The target is an SH3b domain-containing protein from Desulfobacter hydrogenophilus: MVVAPPTLIAAQQNNELRTVTCKGEVAVAADTLNVRSGPGMAFKVTNLAYKGENLKIYQESDGWIYVELPSGKLGWVDKKFTRNIDQSPVG

The starting binder is a nanobody (VHH) of 119 residues: QVQLVESGGGLVQAGGTLKLSCAASGSTDDILEMAWYRQAPGKQRELVASIVNDGPRRYADSVKGRFTISKDNAENTLYLRMNSLKPEDTAVYYCKAIGVYDNDPVDYWGQGTQVTVSS

Here is the predicted structure of the unmutated complex.
Amino acid sequence: MVVAPPTLIAAQQNNELRTVTCKGEVAVAADTLNVRSGPGMAFKVTNLAYKGENLKIYQESDGWIYVELPSGKLGWVDKKFTRNIDQSPVG
Amino acid sequence: QVQLVESGGGLVQAGGTLKLSCAASGSTDDILEMAWYRQAPGKQRELVASIVNDGPRRYADSVKGRFTISKDNAENTLYLRMNSLKPEDTAVYYCKAIGVYDNDPVDYWGQGTQVTVSS
């Protein structure tokens, strides 16, 4: 039995539900990694992720990735502080 | 800003128990993580235990099974229950919080509380 990849559901402006399928995983490479409300240093840190934690990737924007933490929390992290793992299909 | 005040330290015999408290006040809604650190004479400050909202608790190997970290979110108070204390646990224990100020994480430290374990 093939298990479907994790899916994130997000609301759309036109009342159409939209899903985003997990595009792979990365591991946190830094000792701690800021998780932000948006893709950039100007966005508020809302959570922290820790070295070795696996993050599911849903979107990428200009060096930032939208991820799900093991806790289920969502946010943006700087991709340069992550490392690829076997299930990172992007690229 | 966040202020941290530790209490509960003291002199205890080996094998004994202490419970440390750290009361947080100020902008406590922005706290992301809290932790206990300790510094023994002549040593660098080291992590003892940490706790993240909605995340795991972490412990130094030297204290696993003996120390328990917990937090009362209604009182904004961090605890460290220390069982089976050893002379090697003698140190100043510091409370740390990682908060958010101007969108970025900032570290806050308490003044420390002395724990002395006699043999």

The site spans target strands carrying Asn34, Arg36, Thr46 to Leu48, Tyr50 and Lys73, along with a loop from Met41 to Val45. The nanobody's CDR3 lies along that loop, CDR2 faces Tyr50 and Lys73, and CDR1 reaches Lys44, Leu48 and Tyr50. Numbering is sequential along each chain and follows no antibody scheme.

All structures and outcomes here come from computation, and none has been measured. Each round makes its swaps in the running best, which is at first the starting binder.

## Round 1: positions 52 and 55

In CDR2, Val52 rests against the target's Tyr50, while Gly55 has no lasting contact. If the binder carried p.Val52Thr + p.Gly55Glu, would its predicted binding get stronger?

Yes, it would, and both swaps are carried forward. Thr52 only grazes Tyr50, Glu55 finds no steady partner, and binder Arg57 replaces Arg58 against the ring. These contacts do not clearly explain the gain.

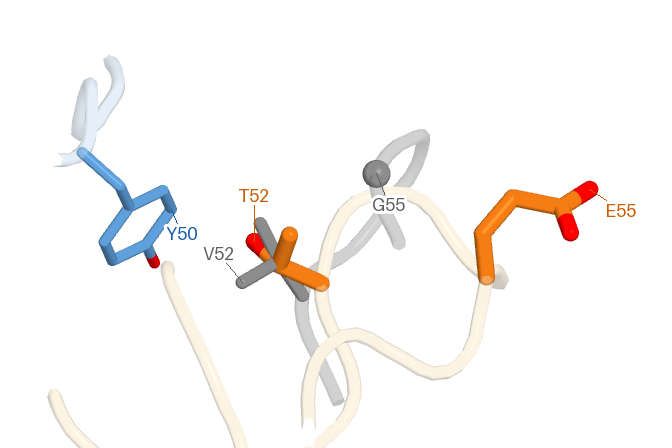
The swaps p.Val52Thr + p.Gly55Glu beside target Tyr50, with old side chains gray, new ones orange and target residues blue. In every panel, a dashed line is a polar contact in that particular model; the description keeps to bonds found in a majority of the models.

## Round 2: positions 54 and 103

Binder Asp54, initially paired with target Lys73, now has no steady contact. In CDR3, Asn103 lies against the target's Phe43 and Lys44, hydrogen-bonds to the Ala42 backbone and pairs backbone to backbone with Val45. Would the p.Asp54Leu + p.Asn103Val variant be expected to bind less well than the running best?

Yes, far weaker binding is predicted, and the pair is dropped. The variant cannot be placed reliably on the target, so no contacts explain the loss or single out either swap.

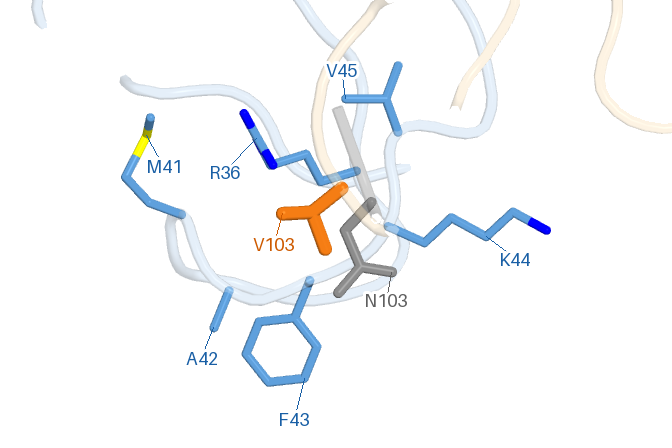
The swap p.Asn103Val, overlaid on the earlier pose, with target Arg36 and Met41 to Val45.

## Round 3: positions 52 and 103

Binder Thr52 skims target Tyr50, and Asn103 still lines the target's loop. What would you expect p.Thr52Asn + p.Asn103Val to do to predicted binding strength, if anything?

Probably strengthen it, and this becomes the running best. Asn52 both contacts and hydrogen-bonds to Tyr50. Val103 fits against target Ala42, Phe43 and Lys44, keeping the backbone bond to Val45. Since the same valine featured in round 2, the accompanying swap seems to matter greatly.

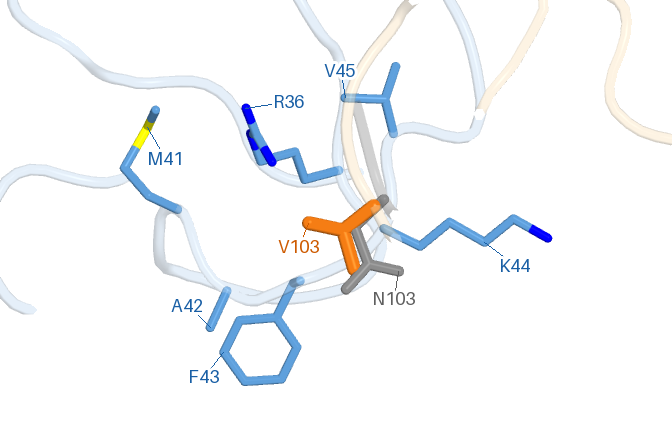
The swap p.Asn103Val beside target Arg36 and Met41 to Val45.

## Round 4: positions 104 and 105

In CDR3, Asp104 forms a salt bridge with target Arg36, and Pro105 sits against target Asn34 and Val45. Would p.Asp104Tyr + p.Pro105Asn be a gain or a loss for binding?

A large predicted loss, so neither swap stays. No dependable binding mode emerges. Tyrosine lacks the charge that complements Arg36, and asparagine lacks proline's rigid ring; either could be responsible.

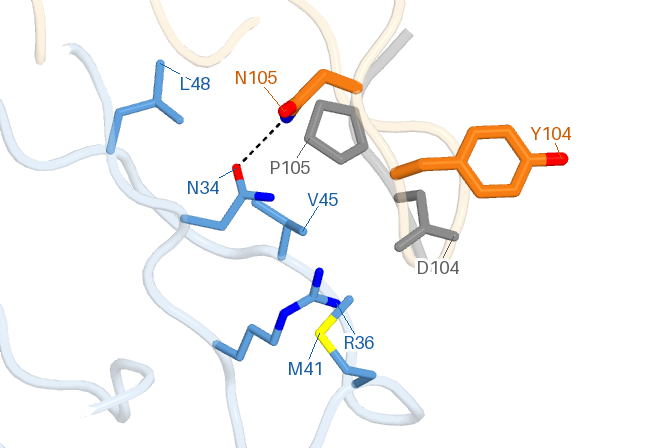
The swaps p.Asp104Tyr + p.Pro105Asn near target Asn34, Arg36 and Val45.

## Round 5: positions 54 and 56

Neither Asp54 nor Pro56 in CDR2 touches the target consistently. How does p.Asp54Leu + p.Pro56Val stack up against the running best on binding?

Far ahead in the prediction, and both swaps are kept. Leu54 lies against target Asn47 and Lys73, and Val56 meets Tyr50 as binder Arg57 leaves it. Binder Asn53 gains hydrogen bonds to the target's Thr46 backbone and Asn47, while binder Glu33 reaches target Leu48.

The two nonpolar side chains plausibly seat CDR2 so that its neighbors also engage. Leu54 was part of the losing pair in round 2, so its value appears to depend on its surroundings.

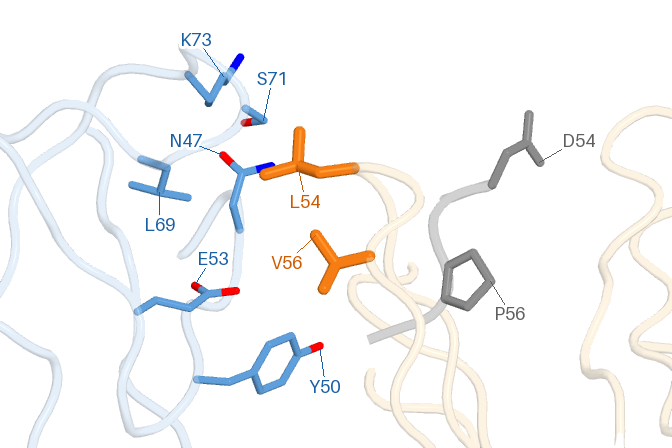
The swaps p.Asp54Leu + p.Pro56Val near target Asn47, Tyr50 and Lys73, with the old binder overlaid on the new pose.

## Round 6: positions 53 and 58

In CDR2, Asn53 bonds to target Thr46 and Asn47, and Arg58 is back against target Tyr50. If the binder carried p.Asn53Gly + p.Arg58Tyr, would its computed binding get stronger?

No, it is predicted to weaken sharply, and the running best stands. The variant's placement is uncertain. Glycine removes a hydrogen-bonding side chain and may loosen the loop, though Tyr58 could also contribute.

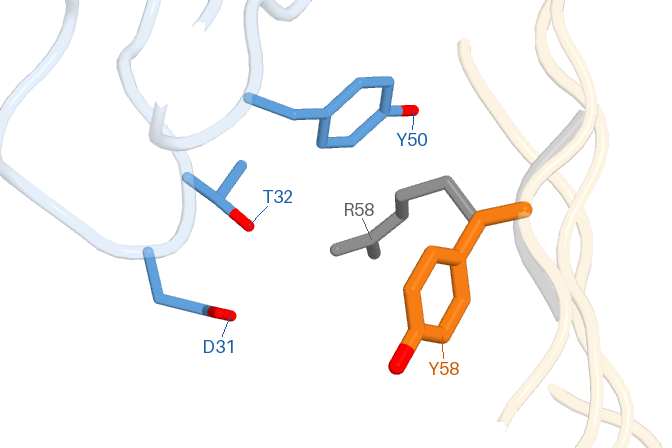
The swap p.Arg58Tyr, overlaid on the earlier pose, with target Asp31, Thr32 and Tyr50.

## Round 7: positions 54 and 105

Binder Leu54 contacts target Asn47 and Lys73, and binder Pro105 contacts target Asn34 and Val45. Would the p.Leu54Gly + p.Pro105Arg variant be predicted to bind less well than the running best?

Yes, weaker binding is expected, and the variant is set aside. Gly54 merely brushes target Ser71 and Lys73. Arg105 touches target Thr32 and Asn34, hydrogen-bonding to the latter, but that apparently cannot make up for the lost nonpolar contact.

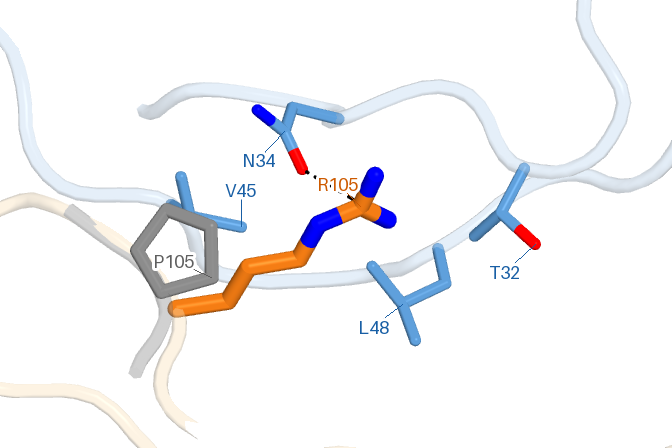
The swap p.Pro105Arg among target Thr32, Asn34, Val45 and Leu48.

## Round 8: positions 58 and 103

Binder Arg58 leans on target Tyr50, and Val103 on the target's Ala42 to Lys44. What would you expect p.Arg58Ile + p.Val103Asp to do to binding?

Probably weaken it greatly, so the pair is discarded. The modelled complex is unreliable. Partly burying aspartate's charge beside Phe43 may be costly, but that cannot be separated from the effect of Ile58.

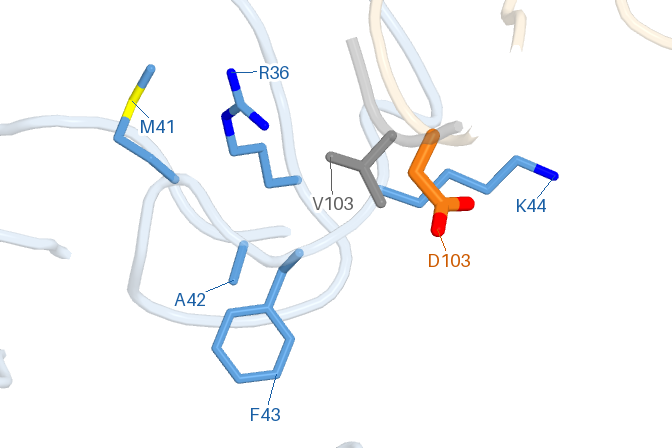
The swap p.Val103Asp, overlaid on the earlier pose, with target Arg36 and Met41 to Lys44.

## Round 9: positions 32 and 105

Leu32 in CDR1 nestles among target Val45, Thr46 and Leu48, while binder Pro105 meets target Asn34 and Val45. Would p.Leu32Phe + p.Pro105Met be a gain or a loss?

A heavy loss in computed binding, and neither is kept. No convincing arrangement is found. Both replacements are nonpolar, which suggests that shape or backbone rigidity matters here as well as hydrophobicity.

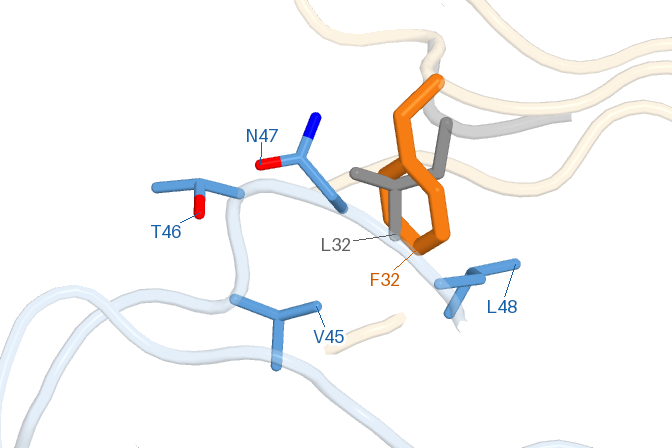
The swap p.Leu32Phe, overlaid on the earlier pose, with target Val45 to Leu48.

## Round 10: positions 52 and 98

Binder Asn52 touches and hydrogen-bonds to target Tyr50, while Ile98 in CDR3 just reaches target Leu48. How does p.Asn52Asp + p.Ile98Leu stack up on binding?

Far behind the running best in the prediction, so nothing changes. Leu98 makes fuller contact with Leu48, but the binder shifts. Asp52 keeps only the hydrogen bond, and binder Glu33 loses its own bond to Tyr50. Two acidic groups approaching one tyrosine may repel each other.

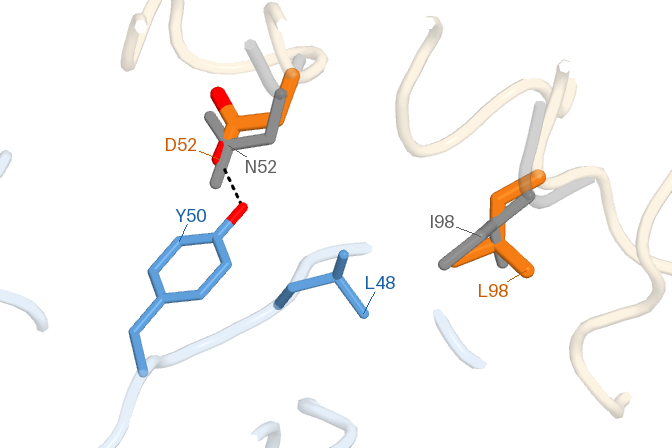
The swaps p.Asn52Asp + p.Ile98Leu beside target Leu48 and Tyr50.

## Round 11: positions 33 and 103

Glu33 in CDR1 touches target Leu48 and bonds to Tyr50, while Val103 lines the target's loop. If the binder carried p.Glu33Met + p.Val103Tyr, would its modelled binding get stronger?

No, it is expected to be much weaker, and both swaps are dropped. Without a trustworthy structure the cause is tentative: methionine cannot reproduce glutamate's hydrogen bonding, and tyrosine may crowd the loop.

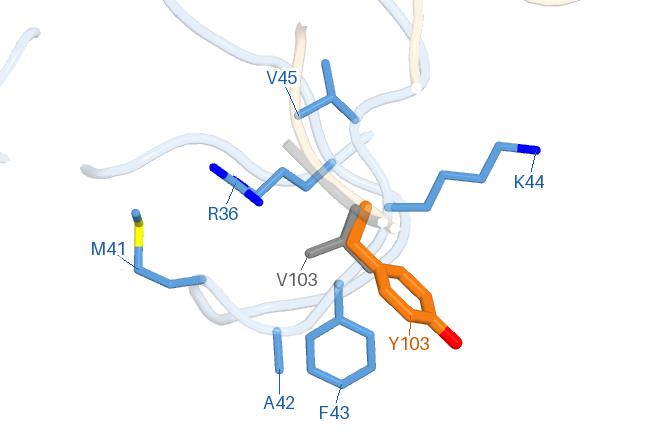
The swap p.Val103Tyr beside target Arg36 and Met41 to Val45.

## Round 12: positions 54 and 98

Binder Leu54 rests on target Asn47 and Lys73, and Ile98 grazes target Leu48. Would the p.Leu54Asn + p.Ile98Leu variant be expected to bind less well?

Yes, weaker binding is predicted, and the running best holds. Asn54 hydrogen-bonds to Asn47 and touches target Ser71 and Lys73, while Leu98 settles against Leu48. Binder Asn53 loses its bond to Asn47, so the new amide may simply compete with its neighbor.

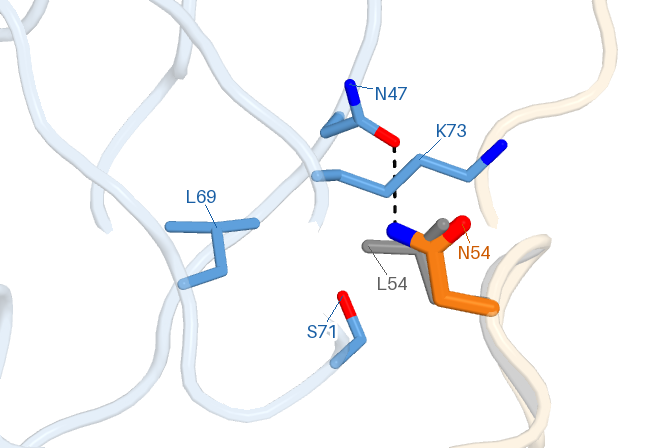
The swap p.Leu54Asn among target Asn47, Leu69, Ser71 and Lys73.

## Round 13: positions 102 and 104

In CDR3, Asp102 lightly touches target Lys44, and Asp104 pairs with target Arg36. What would you expect p.Asp102Leu + p.Asp104Ala to do to binding?

Probably weaken it severely, so neither is retained. The binder has no reliable placement. Removing two negative charges near basic target residues is a likely cause, particularly the loss of the salt bridge, though neither swap is tested alone.

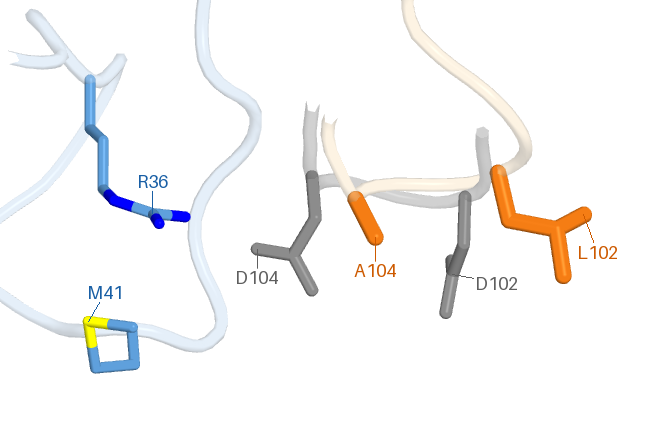
The swaps p.Asp102Leu + p.Asp104Ala, overlaid on the earlier pose, with target Arg36 and Met41.

## Round 14: positions 30 and 54

Asp30 in CDR1 forms a salt bridge with target Lys44, and binder Leu54 meets target Asn47 and Lys73. Would p.Asp30Arg + p.Leu54Ile be a gain or a loss?

A large predicted loss, and the pair is left behind. The binding mode is unresolved. Arginine probably turns attraction to Lys44 into repulsion, and isoleucine's different branching may add a poorer fit.

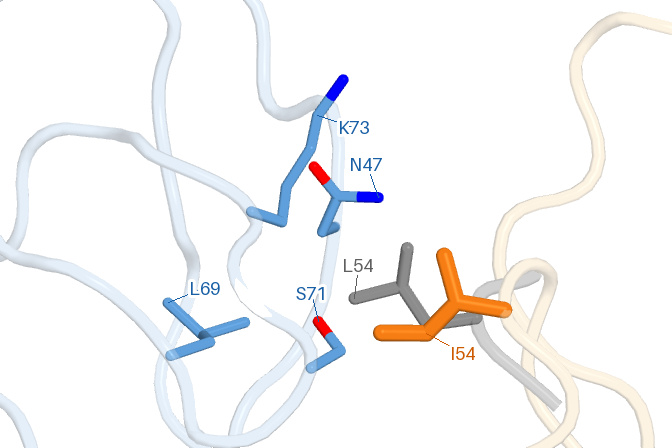
The swap p.Leu54Ile, overlaid on the earlier pose, with target Asn47, Leu69, Ser71 and Lys73.

## Round 15: positions 53 and 103

Binder Asn53 bonds to the target's Thr46 backbone and Asn47, while Val103 covers target Ala42 to Lys44. How does p.Asn53Asp + p.Val103Ile compare with the running best?

Far behind on modelled binding, so it is not adopted. Asp53 holds Asn47 but loses Thr46, perhaps because a carboxylate cannot donate a hydrogen bond. Ile103 keeps the other loop contacts but loses Phe43, and binder Leu32 leaves target Val45. New contacts from Leu54 to target Ser71 and Ile98 to target Leu48 apparently do not compensate.

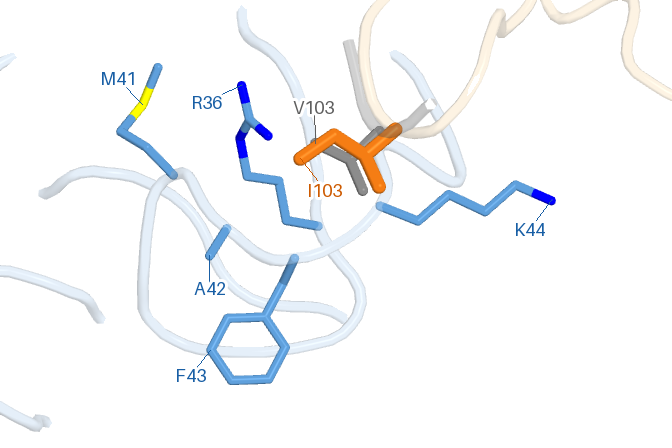
The swap p.Val103Ile beside target Arg36 and Met41 to Lys44.

## Round 16: positions 52 and 53

Binder Asn52 hydrogen-bonds to target Tyr50, and its neighbor Asn53 to target Thr46 and Asn47. If the binder carried p.Asn52Val + p.Asn53Leu, would its computed binding get stronger?

No, it is predicted to be far weaker, and the running best remains. No credible complex emerges. Neither new side chain can hydrogen-bond, which suggests that this part of CDR2 relies on polar contacts.

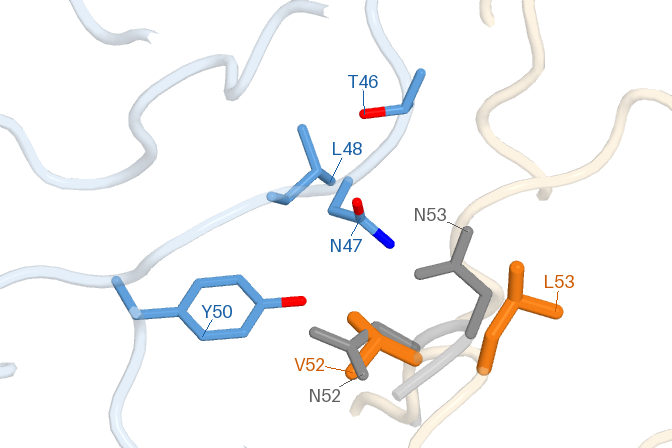
The swaps p.Asn52Val + p.Asn53Leu, overlaid on the earlier pose, with target Thr46, Asn47 and Tyr50.

## Round 17: positions 54 and 103

Binder Leu54 touches target Asn47 and Lys73, and Val103 follows the target's loop. Would the p.Leu54Asn + p.Val103Asn variant be predicted to bind less well?

Yes, weaker binding is expected, and neither swap stays. Asn103 regains its bond to the target's Ala42 backbone. As in round 12, Asn54 bonds to Asn47 while binder Asn53 loses that partner, which supports the idea of competition without proving it.

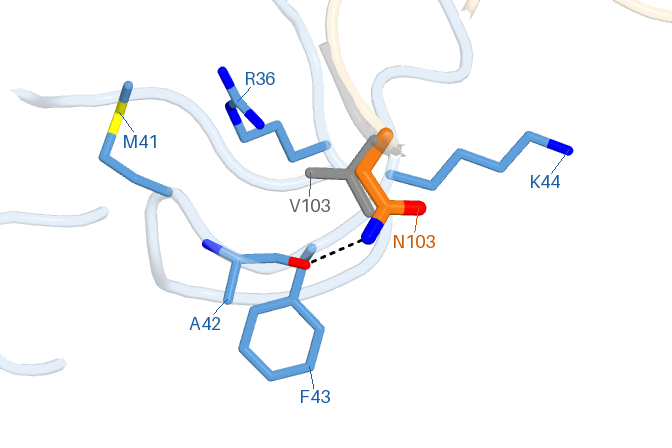
The swap p.Val103Asn beside target Arg36 and Met41 to Lys44.

## Round 18: positions 32 and 58

Binder Leu32 sits among target Val45, Thr46 and Leu48, and Arg58 lies against target Tyr50. What would you expect p.Leu32Pro + p.Arg58Tyr to do to binding?

Probably weaken it greatly, so the pair is dropped. The variant cannot be positioned with confidence. Proline may distort CDR1, but Tyr58 also appears in round 6's loss, so either could be the cause.

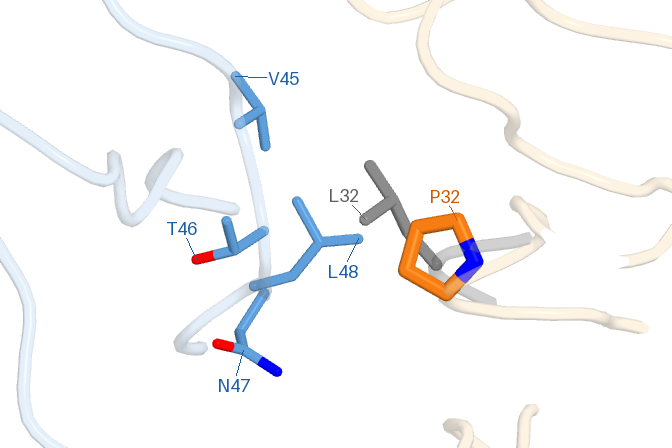
The swap p.Leu32Pro, overlaid on the earlier pose, with target Val45 to Leu48.

## What the target wants

The overall best is the design from round 5: QVQLVESGGGLVQAGGTLKLSCAASGSTDDILEMAWYRQAPGKQRELVASINNLEVRRYADSVKGRFTISKDNAENTLYLRMNSLKPEDTAVYYCKAIGVYDVDPVDYWGQGTQVTVSS

It differs from the start by p.Val52Asn + p.Asp54Leu + p.Gly55Glu + p.Pro56Val + p.Asn103Val. It is predicted to bind far better, and its interface is modelled with confidence.

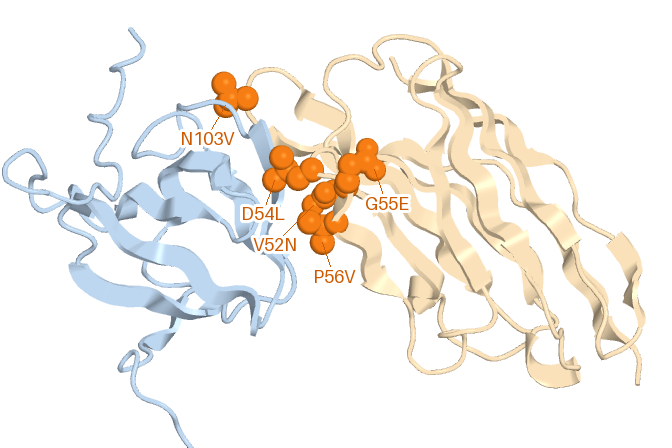
The final complex, with the target pale blue, the binder pale orange and side chains that differ from the start as orange spheres.

The predictions favor a CDR2 that combines neutral amides with nonpolar side chains. Asn52 bonds to target Tyr50, and Asn53 to target Thr46 and Asn47. Leu54 covers target Asn47 and Lys73, while Val56 and Arg58 meet Tyr50. In CDR1, Leu32 fits against target Val45, Thr46 and Leu48, and Glu33 gives Tyr50 another hydrogen bond.

They also favor acidic residues at binder positions 30 and 104, opposite target Lys44 and Arg36, and compact side chains in CDR3: Val100 and Val103 along the target's loop, and Pro105 against target Asn34 and Val45.

Because swaps always come in pairs, warnings about single positions remain inferences. The predictions argue against removing the salt bridges, putting acids at binder positions 52, 53 or 103, adding aromatic bulk at 32 or 103, replacing Arg58 or Pro105, and trading Leu54 for glycine or asparagine.